Mutating an antibody Fv against an archaeal SRP19

Our starting design is an antibody Fv that lies across two helices of the signal recognition particle 19 kDa protein from an unclassified Candidatus Bathyarchaeota. All structures and binding outcomes here come from computation, and none has been measured.

The target: MIVLWPVYFDSAVTWGEGRRIPKSMAIRTPNTEDIVKAAVSVGLKAELQPSVAHPRHPWIKTGYVLVETKEPKAKVIKLIASKFPRGV

The starting Fv: VH: EVKLVESGGGLVQPGGSRKLSCAASGFTDDDNATAWVRQAPGKGPEWVAFIVTIIDQTYYADTVTGRFTISRENAKNTLYLEMSSLRSEDTAMYYCAREDVGIQFATPLAYWGQGTSVTVSS VL: DVVMTQTPLSLPVSLGDQASISCRSSQSLQFRYYDLLLHWYLQKPGQSPKLLIYKASERDSGVPDRFSGSGSGTDFTLKISRVEAEDLGVYFCSQYFQYEYTFGGGTKLEIK

Co-folded model of the target and the binder:
């Protein structure tokens, strides 16, 4: 199981602030529902964990997504990001 | 104009080897997934091997694991399937197929070649 | 291992008839958005399979609106409201899960 935070995919966030993909693959205002949907669309089992804050942004309870995978976390993040709508 | 063209099929004896190629044209981006799918006469398709290019990972059906190898040559935009220890049950039409990155939240095999036939017979 | 079971195996029709083709998955996927995994293909005689419907109900580009897909859980249906000669061939459902594509055995739509 790996933990995926919405901040990983946020085009408005720098790498140092928590983005984990290139800005060209990122989207505005990512949410846990889109992350679950994208993960399922590439054949992964995913569970939503609501009402939890990322340590770098303790004032925002975005939740996170748990994904079952044998692949390295960085690769899974890129794969999931590839299924987001472009131009949002 | 997207096009996939398979080649390299033919007649081979049991225990033999063969290398299939799939030439791709008209694709503008790296796709997430490219596959070999085979179809025995009168049967449904059977997925054989899958490469997820964005993460550089390969996956195989249990029926071919250890005998087949999927690979890609980016400079030629070509997908390969190296087959060894061939058996009569490997006799089929072999297709290459690709996903369409423009389809959001799904990974159907949107593009298919015309196939190349492999016959394993003594 | 997932098995996709299609019924009927052969469906004889007259042109203009309605047709209904069923697909059942042996695996109950009990998580949200599992319908994103179910796709339909048409293989016309002498041709390779072509994508027809994806995500259980979304028509691919150029697919006529007489085709509709539906279903949930393990049971999915493809319907053709009025069969035309160009619709004849073998229909396959598929499911994609954990990097495994599984296809049904097919339903042959043919003239009576």
């Amino acid at each position: 199981m790996i933990v995926l935070w919405p901040v990983y995919f946020d085009s408005a966030v720098t790498w140092g602030e928590g983005r984990r993909i290139p800005k060209s693959m990122a989207i505005r205002t990512p949410n846990t529902e889109d992350i679950v949907k994208a993960a399922v669309s590439v054949g992964l089992k995913a569970e939503l964990q609501p009402s939890v804050a990322h340590p770098r942004h303790p004032w925002i309870k975005t939740g996170y997504v748990l994904v079952e995978t044998k692949e390295p976390k960085a690769k899974v993040i890129k794969l999931i990001a590839s299924k987001f709508p472009r131009g949002v | 104009e997207v096009k996939l063209v398979e080649s390299g099929g033919g007649l081979v004896q049991p225990g033999g080897s063969r290398k299939l190629s799939c030439a791709a044209s008209g694709f503008t981006d790296d796709d997430n997934a490219t596959a070999w799918v085979r179809q025995a006469p009168g049967k449904g398709p059977e997925w054989v091997a899958f490469i997820v290019t964005i993460i550089d990972q390969t996956y195989y059906a249990d029926t071919v694991t250890g005998r087949f190898t999927i690979s890609r040559e980016n400079a030629k935009n070509t997908l390969y399937l190296e087959m060894s220890s061939l058996r009569s049950e490997d006799t089929a039409m072999y297709y290459c197929a690709r996903e369409d990155v423009g389809i959001q939240f799904a990974t159907p095999l949107a593009y298919w070649g015309q196939g190349t036939s492999v016959t394993v017979s003594s | 291992d997932v098995v996709m079971t299609q019924t009927p195996l052969s469906l004889p029709v007259s042109l203009g008839d309605q047709a209904s083709i069923s697909c059942r998955s042996s695996q109950s996927l009990q998580f949200r958005y599992y319908d994103l995994l179910l796709h339909w293909y048409l293989q016309k005689p002498g041709q390779s399979p072509k994508l027809l419907i994806y995500k259980a109900s979304e028509r691919d580009s150029g697919v006529p609106d007489r085709f509709s897909g539906s279903g949930s859980g393990t049971d999915f249906t493809l319907k053709i409201s009025r069969v035309e000669a160009e619709d004849l061939g073998v229909y396959f459902c598929s499911q994609y899960f954990q990097y495994e594509y599984t296809f049904g055995g097919g339903t042959k739509l043919e003239i009576k």

Binder residues carry HC or LC, for heavy or light chain, and all others belong to the target. Numbering is sequential along each chain, with no antibody scheme applied.

The light chain's first CDR covers the helix running from Glu33 to Val42, and its third reaches the loop at Gly43 and Leu44. CDR-H2 meets the other helix at Lys75 and Leu79. Between them, CDR-H3 lays HC Phe105 against Lys37, Ala38 and Pro85, pairs HC Glu99 with Lys83, and hydrogen-bonds to Ser41 through HC Thr107. We compare each mutant with the best design so far, the baseline.

1. We begin with HC isoleucine 55 to tyrosine, HC threonine 107 to aspartate and LC leucine 37 to glutamate. The mutant is predicted to bind far worse. The original residues touch Lys75 and Leu79, the Ser41 backbone, and Val40, respectively, but the mutant cannot be placed reliably. A charge beside the nonpolar Val40 could be costly, though we cannot separate the three effects.

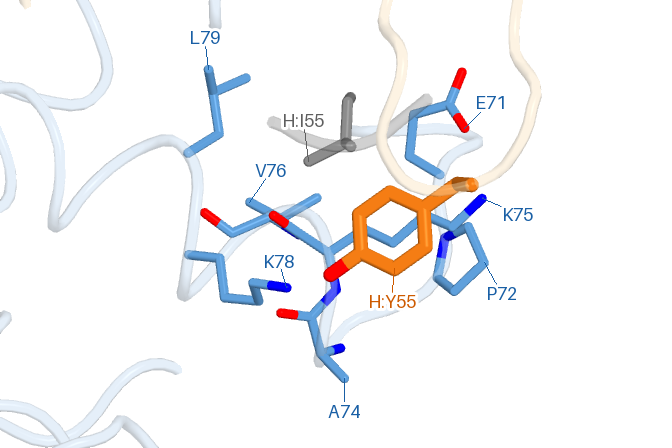
HC isoleucine 55 to tyrosine, overlaid on the earlier pose near Glu71, Lys75 and Leu79, with the old side chain gray, the new one orange and target residues blue. Each close-up shows one of several predicted models, with close polar atoms joined by dashes; the text goes by what most predictions agree on, which may be fewer bonds.

2. With HC glutamine 104 to proline, the mutant outperforms the baseline in silico. Both residues rest against Pro85, but neighboring HC Phe105 now adds a backbone hydrogen bond with Lys83 and contact with Phe84, while LC Phe31 leaves Val40. Proline restricts the backbone and probably holds CDR-H3 in a shape that suits this edge of the target. We carry it forward.

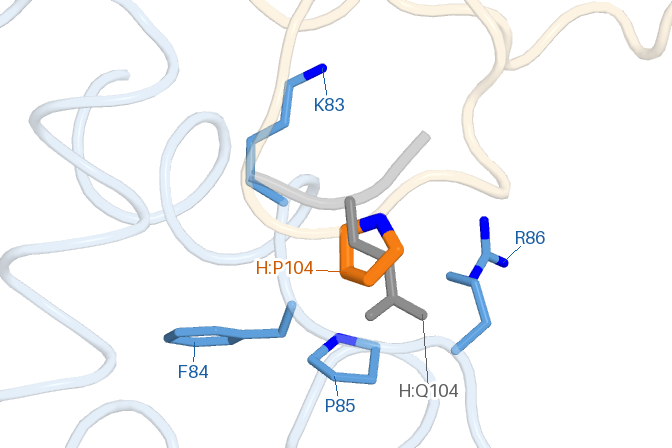
HC glutamine 104 to proline, beside Lys83, Phe84 and Pro85.

3. HC isoleucine 55 to tyrosine, on its own, is expected to give a weaker binder. Isoleucine touches Lys75 and Leu79 and makes a backbone hydrogen bond to Lys75. Tyrosine lies against Lys75 and Lys78, giving up both that bond and the hydrophobic contact with Leu79, which may explain the drop. We keep isoleucine.

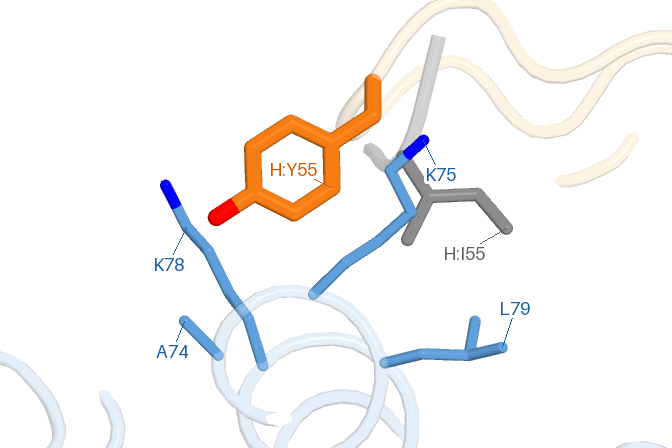
HC isoleucine 55 to tyrosine, with Lys75, Lys78 and Leu79.

4. At the same site, HC isoleucine 55 to phenylalanine is predicted to bind better. The ring retains Lys75 and Leu79 and extends to Glu71 and Val76. HC Ile54 takes over the backbone bond to Lys75, and LC Phe31 regains Val40, though LC Gln98 loses its bond with Gly43. Since tyrosine differs only by a hydroxyl, this patch seems to welcome a ring provided its tip is nonpolar. This is our new baseline.

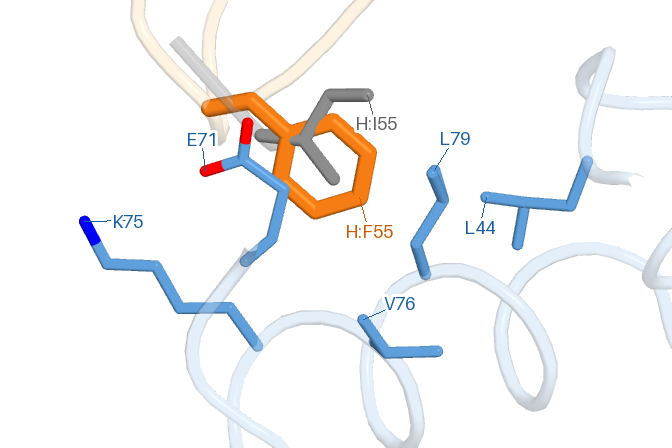
HC isoleucine 55 to phenylalanine, with the old binder overlaid on the new pose near Glu71, Lys75, Val76 and Leu79.

5. HC valine 101 to leucine underperforms by a wide margin in silico. Valine only grazes Ser82 and Lys83, and leucine only grazes Ser82 and Arg86, so the local contacts do not explain the result. Farther away, HC Ile54 loses its hydrogen bond to Lys75 and LC Tyr96 loses one to the Val42 backbone, although LC Gln98 recovers its bond with Gly43. Valine stays.

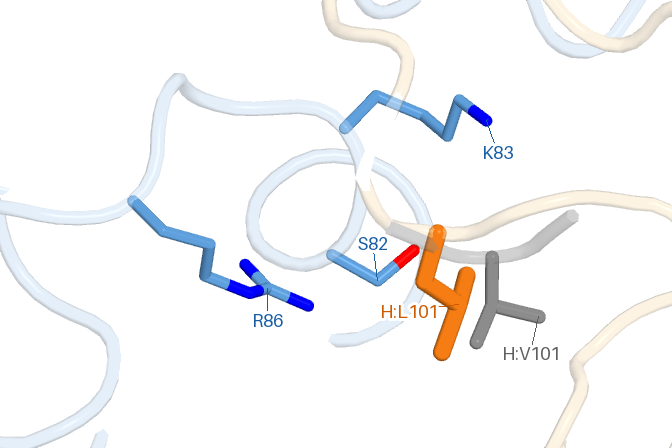
HC valine 101 to leucine, near Ser82, Lys83 and Arg86.

6. Next come LC phenylalanine 31 to tyrosine and LC tyrosine 99 to leucine, a pair expected to make a much weaker binder. LC Tyr31 lets go of Val40. LC Leu99 trades Gly43 for Val42, Leu44, Glu71 and Leu79, which looks promising in isolation. But the whole Fv shifts, taking HC Ile54 off Lys75 and Leu79 and toward Met25. Extra contacts at one residue apparently cannot repay that displacement, and we keep neither mutation.

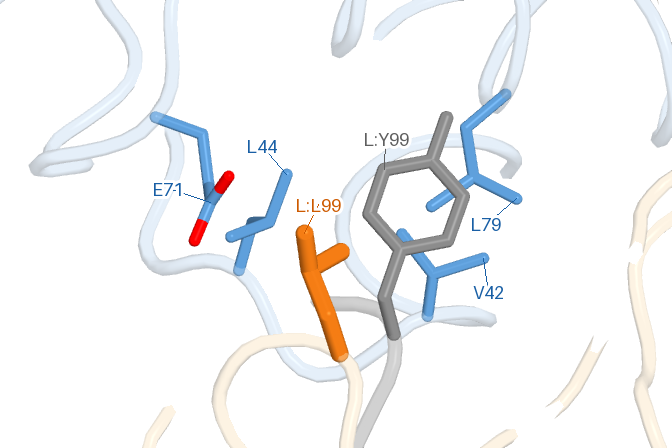
LC tyrosine 99 to leucine, with the old binder overlaid on the new pose near Val42, Leu44, Glu71 and Leu79.

7. For HC glutamate 99 to isoleucine, the prediction is far worse binding. Glutamate forms a salt bridge with Lys83, which a hydrocarbon side chain cannot do, and the mutant finds no dependable position on the target. As nothing else is mutated, this charge pair looks like an anchor, and we retain it.

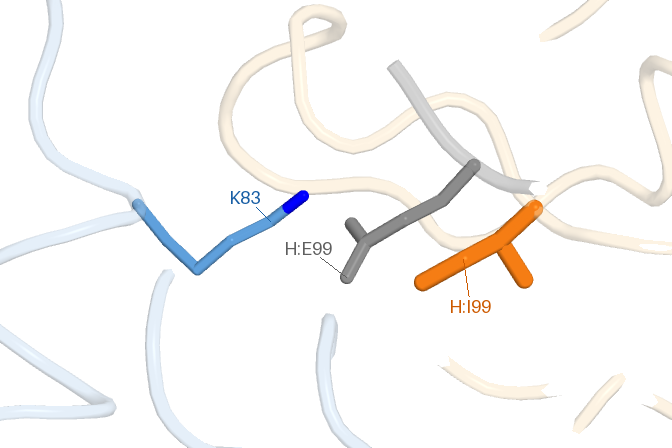
HC glutamate 99 to isoleucine, next to Lys83.

8. HC aspartate 31 to threonine, together with LC phenylalanine 31 to glutamine, is predicted to bind better. The heavy-chain residue goes from brushing Lys78 to brushing Leu79 and Ser82. The light-chain residue loosens its hold on Val40, and HC Asp100 gains a backbone hydrogen bond to Lys83. Threonine may suit Leu79 better than a charge does, but these faint contacts explain little, and neither mutation can claim the credit. Both enter the baseline.

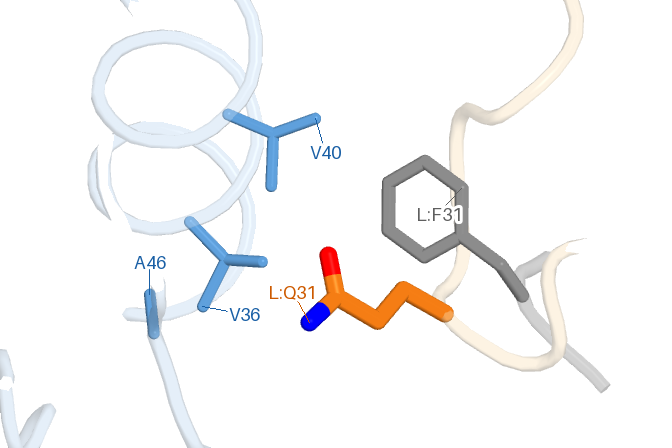
LC phenylalanine 31 to glutamine, near Val36, Val40 and Ala46.

9. Combining HC phenylalanine 105 to leucine with LC tyrosine 99 to phenylalanine gives a mutant that underperforms in silico. HC Leu105 keeps Lys37, Ala38, Pro85 and the backbone bond with Lys83, but no longer reaches Asp34 or Phe84. LC Phe99 adds Leu44 to its Gly43 contact. Leucine may be too small to span both sides of its site, though the second mutation leaves that uncertain. The baseline stands.

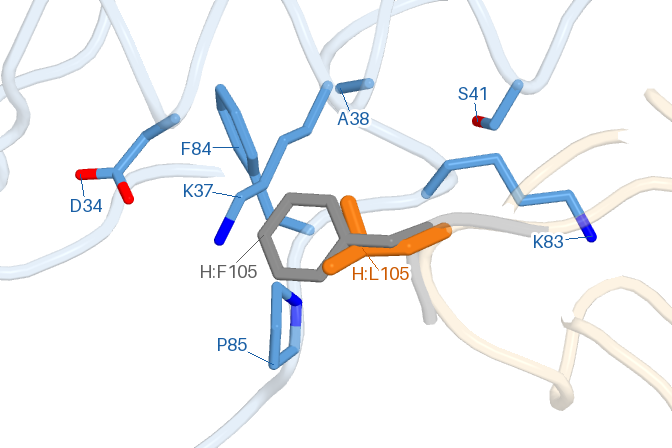
HC phenylalanine 105 to leucine, among Asp34, Lys37, Ala38, Phe84 and Pro85.

10. Now we take HC valine 52 to phenylalanine, HC phenylalanine 105 to leucine and LC arginine 32 to lysine. A much weaker binder is expected. In the baseline, HC Val52 skims Leu79, HC Phe105 reaches from Lys37 to Pro85, and LC Arg32 pairs with Glu33. The mutant has no trustworthy pose, so we cannot say which interaction fails, and all three mutations are dropped.

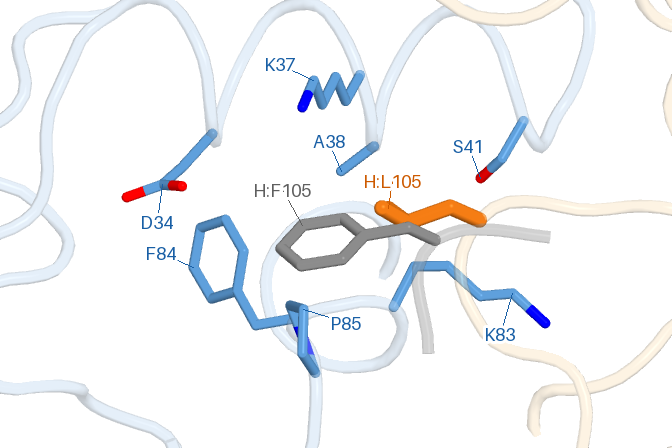
HC phenylalanine 105 to leucine, shown with Lys37, Ala38, Lys83, Phe84 and Pro85.

11. HC isoleucine 54 to tyrosine, LC arginine 32 to asparagine and LC glutamine 98 to tryptophan are together predicted to bind far worse. The Fv moves, and HC Tyr54 leaves Lys75, Lys78 and Leu79 for Met25 and a hydrogen bond to Ser24. LC Asn32 loses the Glu33 salt bridge, LC Trp98 stays against Lys45, and LC Tyr96 loses its bond to Val42. As in mutant 6, drift toward Met25 accompanies a poor result, and we keep the baseline.

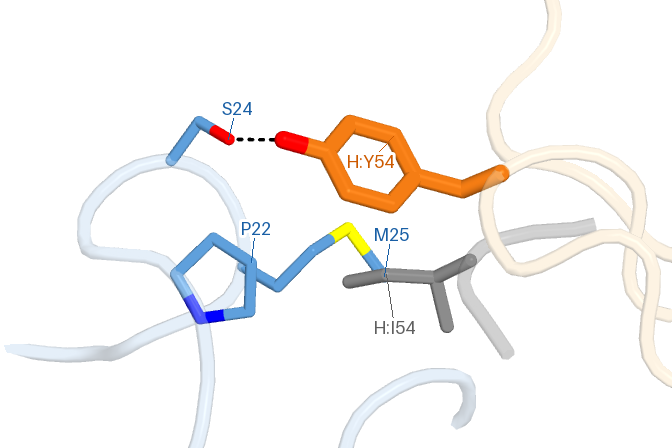
HC isoleucine 54 to tyrosine, with the old binder overlaid on the new pose near Pro22, Ser24 and Met25.

12. LC tyrosine 99 to valine underperforms the baseline in silico. Either residue touches Gly43, yet hydrogen bonds disappear elsewhere: from the HC Asp100 and HC Ile103 backbones to Lys83, and from LC Tyr96 to Val42. The larger tyrosine may help brace the surrounding loops, so it remains.

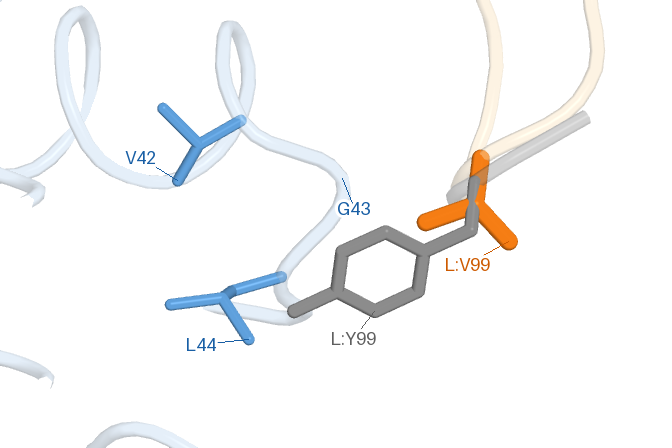
LC tyrosine 99 to valine, beside Val42, Gly43 and Leu44.

13. LC arginine 32 to lysine, alone, is predicted to bind about as well as the baseline. The salt bridge with Glu33 vanishes, as does the hydrogen bond from LC Tyr33, while LC Tyr33 finds Leu48 and LC Tyr34 finds Val36. This loop seems able to exchange one set of contacts for another, so its salt bridge appears dispensable. With nothing gained, arginine stays.

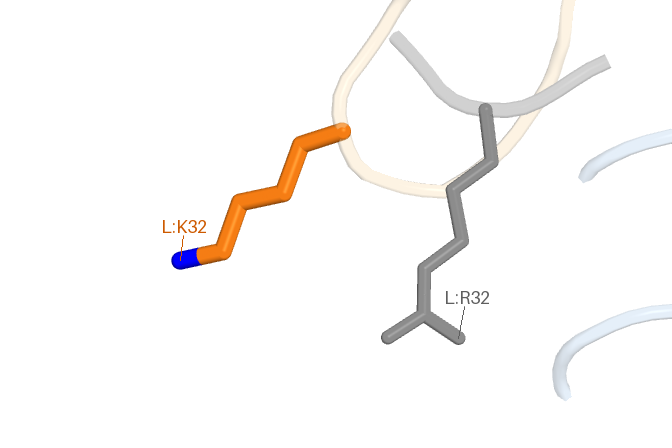
LC arginine 32 to lysine, with the old binder overlaid on the new pose and no target residue near enough to draw.

14. With HC valine 52 to arginine, HC phenylalanine 105 to tyrosine and LC tyrosine 96 to phenylalanine, we expect a stronger binder. Where valine only skims Leu79, HC Arg52 lies against Leu79 and Val42 and hydrogen-bonds to the Val42 backbone. LC Phe96 gives up its own bond to that backbone but keeps its packing. HC Tyr105 preserves the old ring's contacts except Asp34. Elsewhere, HC Gln57 gains a backbone bond to Glu71, and HC Asp100 loses one to Lys83. Arginine's long stem and polar tip plausibly let it bridge the helices, but no mutant isolates its effect. All three are carried forward.

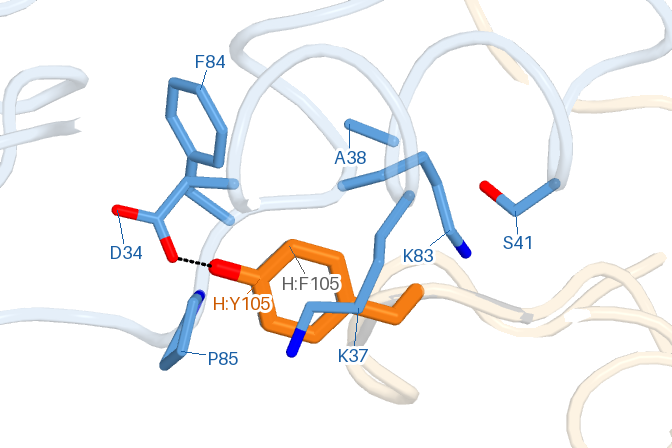
HC phenylalanine 105 to tyrosine, among Lys37, Ala38, Lys83, Phe84 and Pro85.

15. HC aspartate 30 to glutamine, HC threonine 31 to glutamine and HC isoleucine 54 to aspartate yield a mutant predicted to bind worse. All three positions disengage. We lose the HC Asp30 salt bridge with Lys78, the packing that HC Thr31 now makes with Lys78, Leu79 and Ser82, and the hold of HC Ile54 on Lys75 and Lys78. An acid near lysines need not pair with them, and their hydrocarbon stems may prefer isoleucine. None of these is kept.

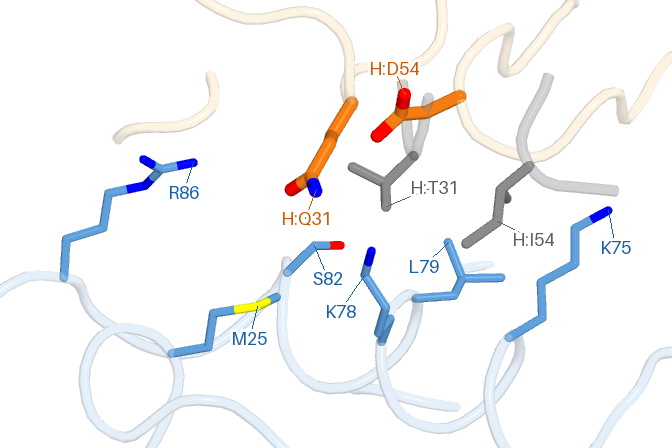
HC threonine 31 to glutamine and HC isoleucine 54 to aspartate, with Lys75, Lys78, Leu79 and Ser82.

16. On the present baseline, HC valine 101 to leucine performs about the same in silico. Both residues sit at the fringe of Ser82 and Lys83, and only the HC Gln57 bond to Glu71 is lost. The contrast with mutant 5 suggests that the cost of this mutation depends on the surrounding design. Valine is retained.

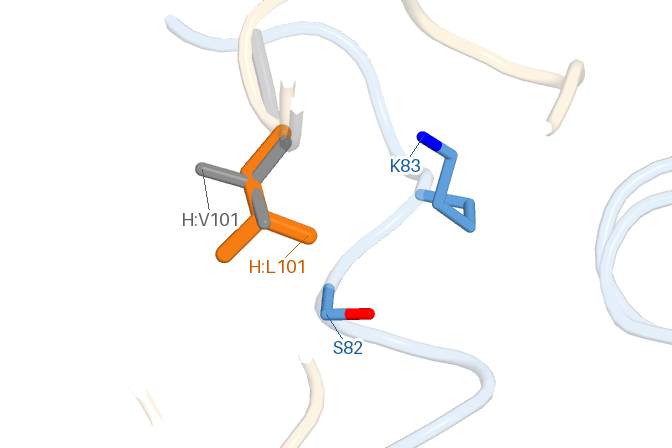
HC valine 101 to leucine, near Ser82 and Lys83.

17. HC threonine 107 to leucine is expected to be a far weaker binder. Threonine hydrogen-bonds to the Ser41 backbone, whereas leucine has no hydroxyl and hardly meets Ser41. The HC Gln57 bond also goes, but mutant 16 tolerates that loss. The missing hydroxyl or the added bulk is the likelier cause, and threonine stays.

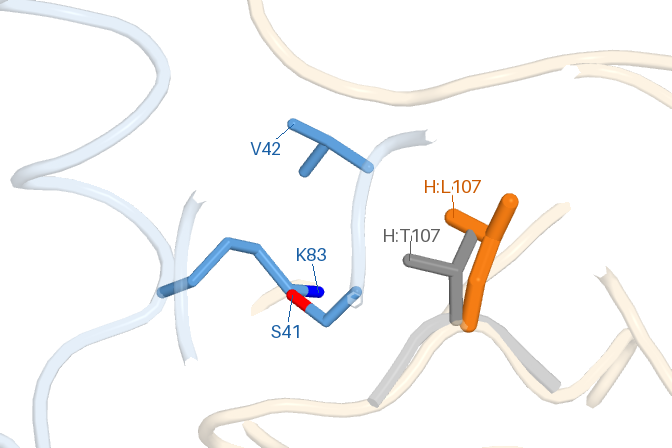
HC threonine 107 to leucine, with Ser41, Val42 and Lys83.

18. LC tyrosine 34 to glycine leaves predicted binding essentially unchanged. Tyrosine has no lasting target contact, and glycine only brushes Lys37. LC Tyr33 gives up Glu33 and Lys37 for Leu48, and LC Leu36 also leaves Lys37. Again this loop seems to rearrange at little cost, and we keep the baseline.

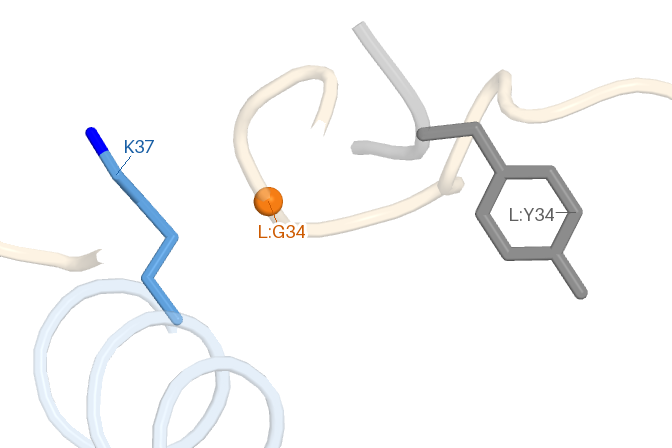
LC tyrosine 34 to glycine, with the old binder overlaid on the new pose near Lys37.

The best design overall is mutant 14, which has a confidently modelled interface and is predicted to bind far better than the start. It carries HC Thr31, HC Arg52, HC Phe55, HC Pro104, HC Tyr105, LC Gln31 and LC Phe96.

Its sequence: VH: EVKLVESGGGLVQPGGSRKLSCAASGFTDDTNATAWVRQAPGKGPEWVAFIRTIFDQTYYADTVTGRFTISRENAKNTLYLEMSSLRSEDTAMYYCAREDVGIPYATPLAYWGQGTSVTVSS VL: DVVMTQTPLSLPVSLGDQASISCRSSQSLQQRYYDLLLHWYLQKPGQSPKLLIYKASERDSGVPDRFSGSGSGTDFTLKISRVEAEDLGVYFCSQFFQYEYTFGGGTKLEIK

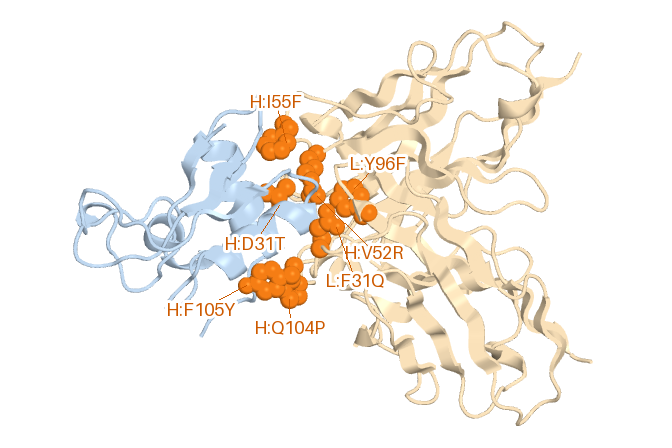
The whole final complex, with the target pale blue, the binder pale orange and side chains that differ from the start as orange spheres.

So what does this target want? The predictions favor an acid at HC 99 facing Lys83, a small hydroxyl-bearing residue at HC 107 for Ser41, and proline at HC 104 beside Pro85. They favor phenylalanine at HC 55, against Val76 and Leu79, and tyrosine over valine at LC 99.

Less certainly, because the evidence comes from combined mutations, they favor an aromatic ring at HC 105 between Ala38 and Phe84, and arginine at HC 52 reaching the Val42 backbone. The same caution applies to HC Asp30, HC Thr31 and HC Ile54 along the Lys75 to Ser82 stretch. CDR-L1 appears more forgiving at LC 32 and LC 34.

The predictions argue against a hydroxyl on the ring at HC 55, against hydrocarbon replacements for HC Glu99 or HC Thr107, and against combinations that slide CDR-H2 off its helix toward Met25.